# Designing a minibinder for a PPOX class F420-dependent oxidoreductase

The target, from an Acidimicrobiia bacterium: MLTDKARRLAEGANYAVVSSVLPSGQPQSHVMWVDTDGSDILINTLEGRQKLKNMEANPLVTITIINGTDFFDWVEIRGRVTSIEDGEAATAHIDKLSEQYFGGPFGGPRSPRAILRIKPERIVEHEPG

The starting binder, 77 residues long: GIAERILRRFARKLKERYGVELSEEDIRFVERRVEGLSLMAILFRALRLLAEIIYERDEEKGEKFAEYRREVAEQFT

Predicted starting complex, target first:
Amino acid sequence: MLTDKARRLAEGANYAVVSSVLPSGQPQSHVMWVDTDGSDILINTLEGRQKLKNMEANPLVTITIINGTDFFDWVEIRGRVTSIEDGEAATAHIDKLSEQYFGGPFGGPRSPRAILRIKPERIVEHEPG
Amino acid sequence: GIAERILRRFARKLKERYGVELSEEDIRFVERRVEGLSLMAILFRALRLLAEIIYERDEEKGEKFAEYRREVAEQFT
Repeated sequence: MLTDKARRLAEGANYAVVSSVLPSGQPQSHVMWVDTDGSDILINTLEGRQKLKNMEANPLVTITIINGTDFFDWVEIRGRVTSIEDGEAATAHIDKLSEQYFGGPFGGPRSPRAILRIKPERIVEHEPG
Repeated sequence: GIAERILRRFARKLKERYGVELSEEDIRFVERRVEGLSLMAILFRALRLLAEIIYERDEEKGEKFAEYRREVAEQFT
């Protein structure tokens, strides 16, 4: 499901825009930290956030990941949330994301958090030149 | 390059909001440690390194900047 390029970009501490659907049907986008377990895209958010409510109510998600060292190199991942996991796993995951982007443990609220697992269904790749 | 421009933007904000002056040596120290990383990694690792520099000089300002850093990082989760 994930292509080699999409996996590389998800592992590279790149800019990612995660788009979810508000109750009104309006797309809402957030710039977020992302990573992957090799197959799915993972994001982490604090419980109570609007983006979590959106994805609980409507699993359709689009993720755009842009290579932070070559902005002509990017992917669009269309997919859906297949699981939401809380507890100790979510706490461990925010530190993993923080290590990828920040280079150290997460200093903000560590709980209550959720991991959203997003299964890719369609990937569109864009190449330099 | 890009890292230098980002660091100078942070330097302006630190001065405006917290009264912190960063020297050219401070900027070069951080730049060397984030050089070559993706843009987003530059942003977040620079925030961490700057917080350490500020804390060593002024614990109170360091804590306020660390709080800002945590708030910014939260926006990406």

## The site

The site includes strand residues Y15 and V31 of the target, loop residues A13, W33 and G68, and a helix carrying Y101 and F102 that runs into a glycine-rich loop. The binder meets it with helices 3 and 4, the loop before helix 3, and its last residue, which lies near the target's K51 and R113.

Every structure and outcome here is a computer prediction, and none comes from an assay. Each trial edits the working design, the best binder so far.

## Helices 3 and 4 and the C-terminus

Trial 1. Does M40V+T77R increase binding, decrease it or leave it unchanged?

Result: Predicted binding decreases. The binder's M40, in helix 3, rests on the target's N14, Y15, W33 and Y101, while its terminal T77 hydrogen-bonds to T45, K51 and R113. The variant cannot be placed reliably, and neither edit can be singled out.

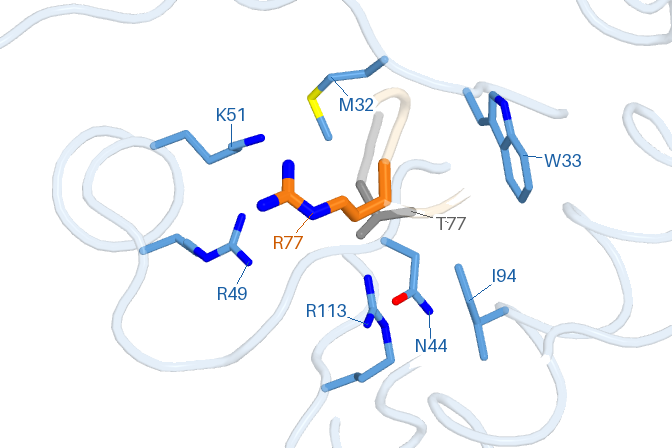
T77R near the target's W33, K51 and R113, with the old side chain gray, the new one orange and target residues blue. In every panel, a dashed line is a polar contact in that particular model; some don't hold up in repeat predictions, and the text doesn't count them.

Trial 2. Would T77Q alone help or hurt?

Result: It is predicted to hurt. Threonine fits against the target's W33, I94 and F106. With the longer glutamine, no dependable arrangement emerges, so the cause is unclear.

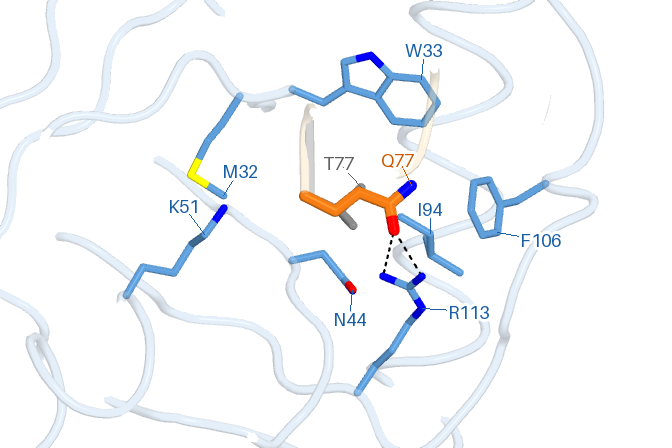
T77Q near the target's W33, I94, F106 and R113.

Trial 3. Is it fair to say that R70D outperforms the working design?

Result: Yes, by a large predicted margin, and it is kept. In helix 4, arginine touches the target's G107 and G108, aspartate only G107. That does not explain the gain, though a negative charge may suit a site bearing R49, K51 and R113.

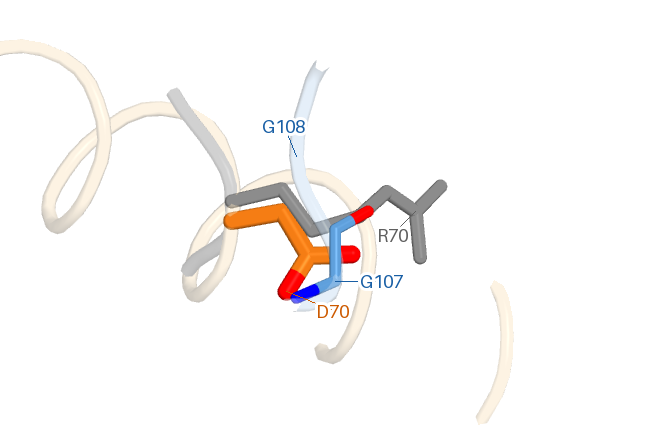
R70D beside the target's G107 and G108.

## Helix 3 and the loop before it

Trial 4. Assume M40P is introduced. Is binding predicted to drop?

Result: No, it is predicted to rise, and P40 stays. Proline keeps the target's N14 and Y15, adds A13 and gives up W33 and Y101. The binder's F44 gains Y101, although two hydrogen bonds elsewhere disappear. Proline often suits a helix's first turn and may steady this one.

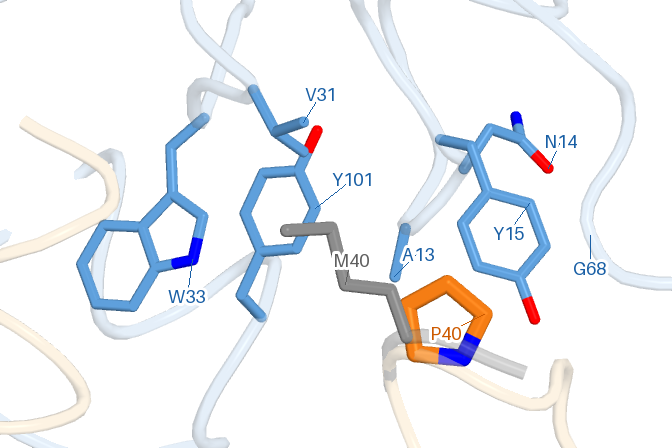
M40P near the target's A13, N14 and Y15.

Trial 5. Does S38L+R48S improve affinity?

Result: No, predicted affinity drops sharply, and the complex cannot be modelled with confidence. The binder's S38, in the loop, hydrogen-bonds to the backbone of the target's A13, and R48, in helix 3, to that of F102. Leucine cannot make such a bond and serine is probably too short, but their effects are not separated.

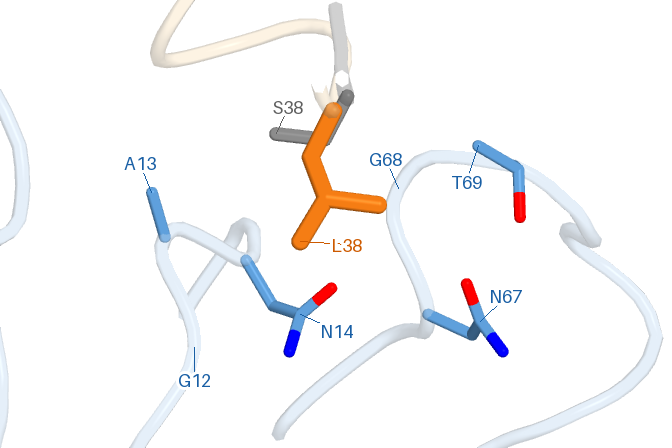
S38L near the target's A13, G68 and T69.

Trial 6. Does R48E+R69L outperform the working design?

Result: No, it is predicted to do far worse. Glutamate still touches the target's F102 but loses the hydrogen bond and the contact with G103. L69, in helix 4, only grazes F102, and the binder's R45 leaves it too. A loosened hold on this ring is the likely cost of the pair.

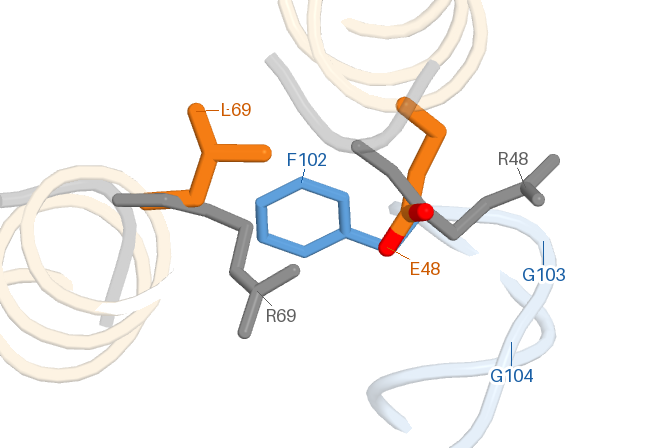
R48E and R69L near the target's F102 and G103.

Trial 7. Is binding increased, decreased or unchanged by R48F?

Result: Decreased, in the prediction. Phenylalanine trades the target's F102 and G103 for G104 and P105. Its ring cannot replace arginine's hydrogen bond, which may explain the loss.

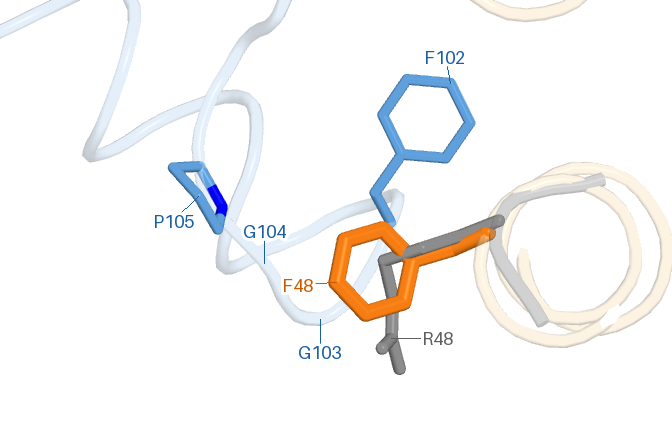
R48F along the target's F102, G103, G104 and P105.

Trial 8. Would L37E help or hurt?

Result: Neither, really, as modelled, so L37 remains. Both side chains merely brush the target's T69 from the loop. The binder's R45 gains hydrogen bonds to the backbone of Q100 and Y101, with no evident benefit.

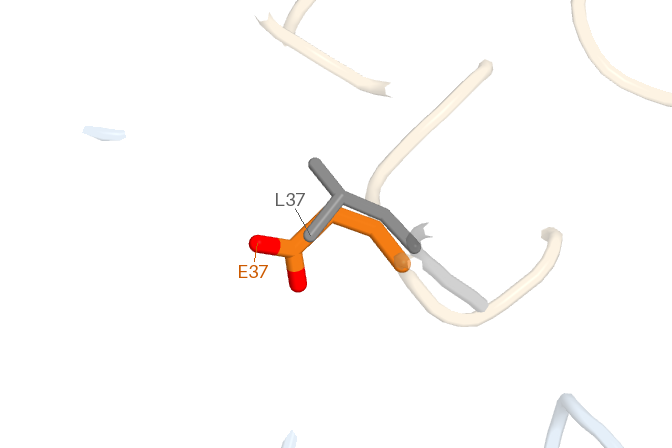
L37E, with no target residue close enough to be drawn.

Trial 9. Can we say that A41F outperforms the working design?

Result: No, its predicted binding is much poorer. In helix 3, alanine scarcely reaches the target's A13 and Y101. Phenylalanine presses on both, but the binder's R45 loses F102. The bulky ring may wedge the helix out of position.

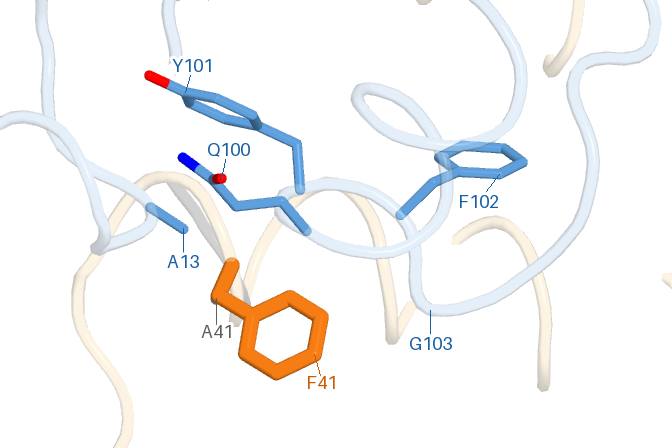
A41F near the target's A13, Y101 and F102.

## The edges of the site and the W33 patch

Trial 10. Suppose S38T+T77Q is introduced. Is binding predicted to drop?

Result: No, it is predicted to rise, and both edits carry forward. T38 keeps the hydrogen bond to the target's A13 and now lies against A13 and T69 as well as G68. Q77 leaves W33 and F106, and its backbone bonds to R49 in place of T45, while K51 and R113 stay bonded. This trial cannot divide the credit.

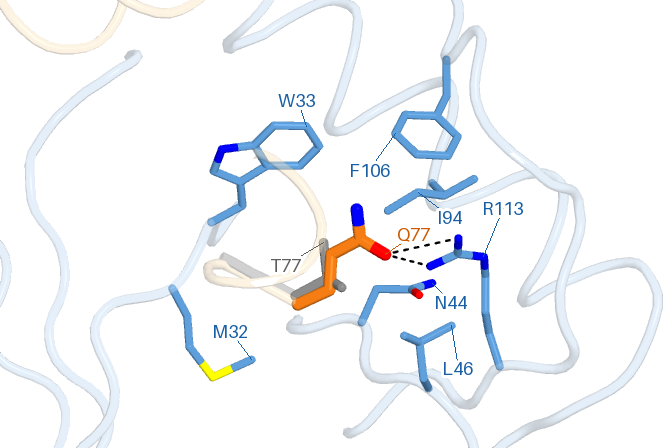
T77Q near the target's W33, I94 and R113.

Trial 11. Does R48Y improve affinity?

Result: No, predicted affinity is about steady, and R48 stays. Tyrosine covers the target's F102, G104 and P105 and hydrogen-bonds to the P105 backbone. That bond, unavailable to phenylalanine, may offset the lost arginine bonds to F102 and G103.

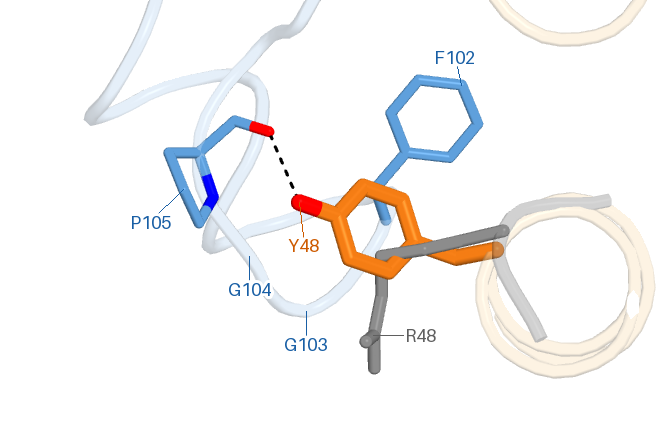
R48Y beside the target's F102, G104 and P105.

Trial 12. Does F76L outperform the working design?

Result: No, it falls far behind in the prediction. Near the end of helix 4, phenylalanine lies on the target's V31, M32 and W33. Leucine keeps the backbone bond to W33 but loses M32, suggesting that the patch needs a broad ring. A new salt bridge from the binder's E74 to R113 does not compensate.

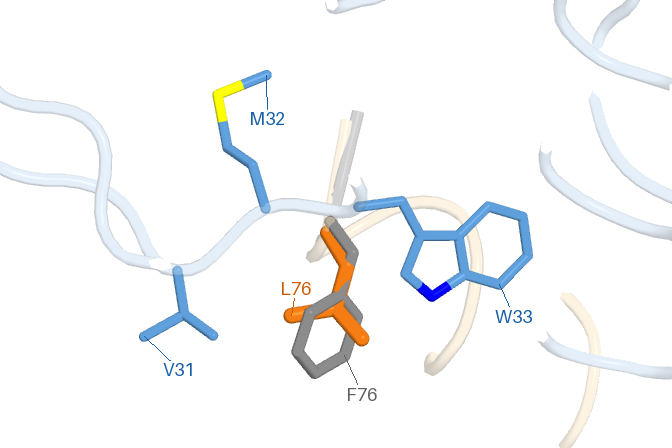
F76L against the target's V31, M32 and W33.

Trial 13. Does I53R+Q77R increase binding, decrease it or leave it unchanged?

Result: Predicted binding decreases greatly. Position 53, in helix 3, has no lasting target contact with either residue. R77 loses the hydrogen bonds to the target's R49 and R113 and brings its positive charge close to R113. Repulsion is plausible, though I53R could also disturb the binder's fold.

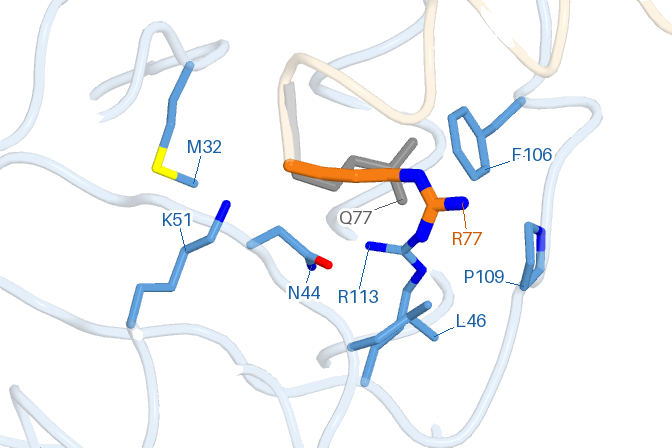
Q77R near the target's K51, F106 and R113.

## Around F102, the C-terminus and Y15

Trial 14. Would R69K help or hurt?

Result: It is predicted to help, and K69 is adopted. Both residues lean on the target's F102. With lysine, the binder's R48 gains contact with G103, and D70 with F106 and G107. The slimmer side chain may let its neighbors settle closer.

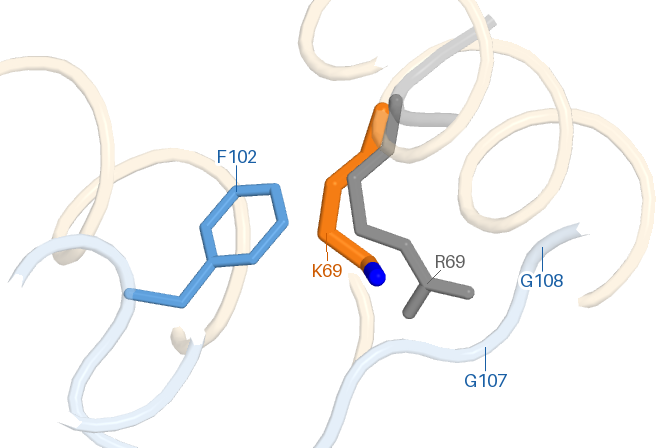
R69K near the target's F102, G107 and G108.

Trial 15. Is it fair to say that Q77T outperforms the working design?

Result: No, it is predicted to underperform. Threonine regains the target's W33 and T45, but the backbone bonds from the binder's positions 74 and 77 to R49 vanish. Glutamine is therefore favored here although it lost in trial 2, so its value seems to depend on the surrounding edits.

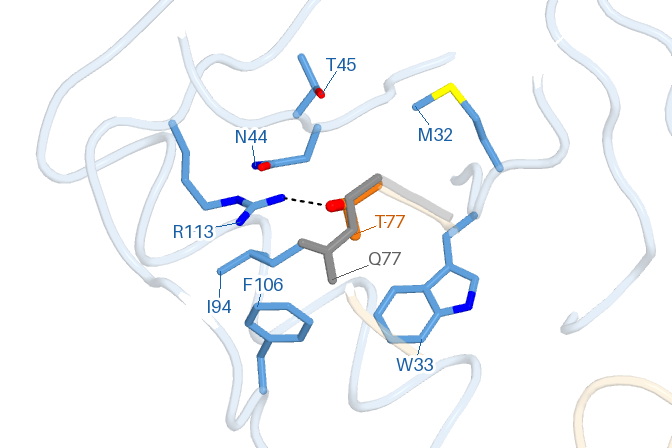
Q77T near the target's W33, T45 and R113.

Trial 16. Assume R48A is introduced. Is binding predicted to drop?

Result: Yes, it is predicted to drop. Alanine still touches the target's F102 but cannot make arginine's hydrogen bonds to the F102 and G103 backbone. Nonpolar contact alone appears insufficient.

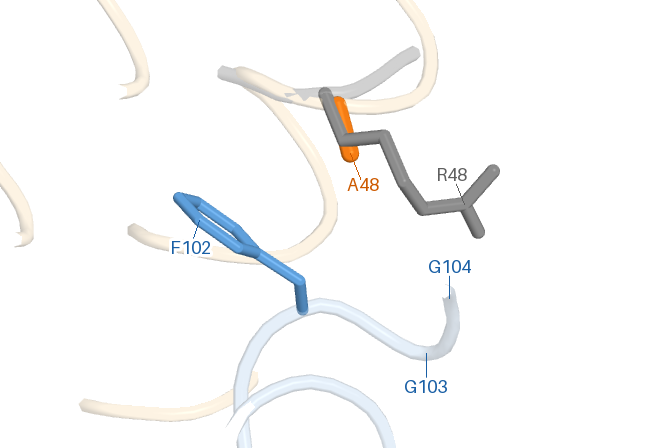
R48A near the target's F102 and G103.

Trial 17. Does L39V improve affinity?

Result: Yes, predicted affinity improves, and V39 is kept. At the start of helix 3, both residues sit on the target's Y15 and share a backbone hydrogen bond with G68. These unchanged contacts leave the gain unexplained.

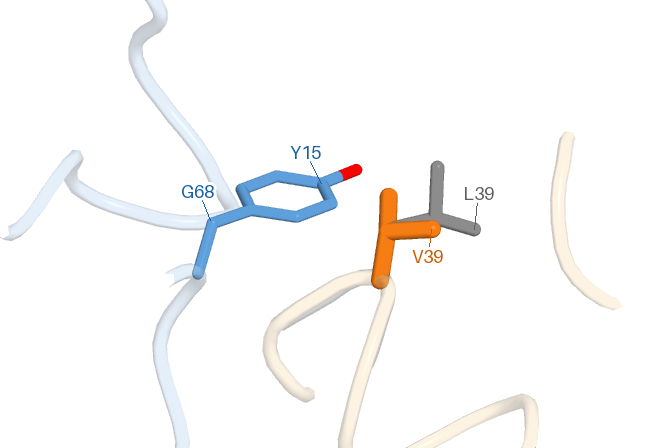
L39V beside the target's Y15 and G68.

Trial 18. Does R48N outperform the working design?

Result: No, its predicted binding is weaker. Asparagine hardly reaches the target's F102 and makes neither of arginine's hydrogen bonds, while the binder's D70 loses F106. Polarity apparently needs length to be useful here.

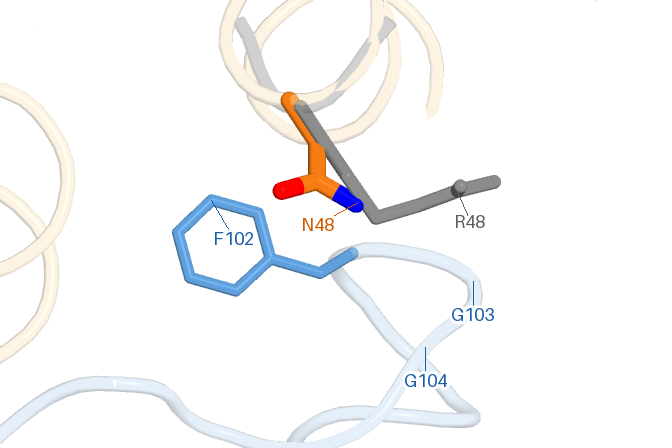
R48N near the target's F102 and G103.

## What this target wants

The best design carries S38T+L39V+M40P+R69K+R70D+T77Q. It is predicted to bind far better than the starting binder, with a confidently modelled interface.

Its sequence: GIAERILRRFARKLKERYGVELSEEDIRFVERRVEGLTVPAILFRALRLLAEIIYERDEEKGEKFAEYKDEVAEQFQ

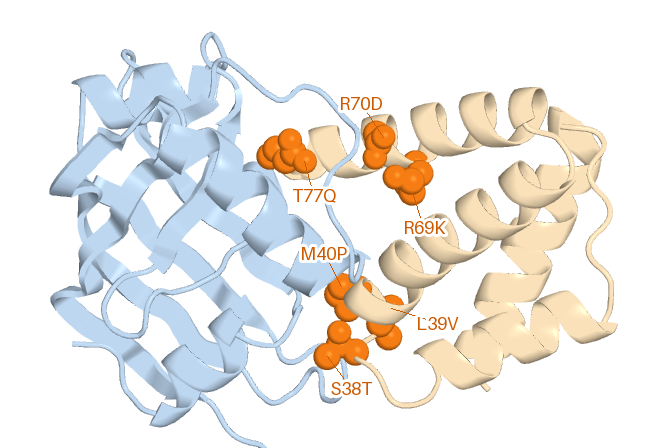
The final complex, with the target pale blue, the binder pale orange and the changed side chains as orange spheres.

Near the target's A13, Y15 and G68, the predictions favor compact binder residues: a hydrogen-bonding threonine at 38, valine at 39, proline at 40 and alanine at 41. Around W33 they favor the ring of F76, accompanied by F44 and A73, which no trial varies.

By the target's F102 and glycine-rich loop, they favor lysine at 69, aspartate at 70 and a long hydrogen-bond donor at 48, either arginine or tyrosine. The binder's last residue links to R49, K51 and R113, and glutamine is preferred there once the other edits are in place.

The predictions argue against a bulky ring at 41, leucine at 76, and short or purely nonpolar side chains at 48. Arginine at 77 also looks unfavorable, although it is only tried alongside other edits.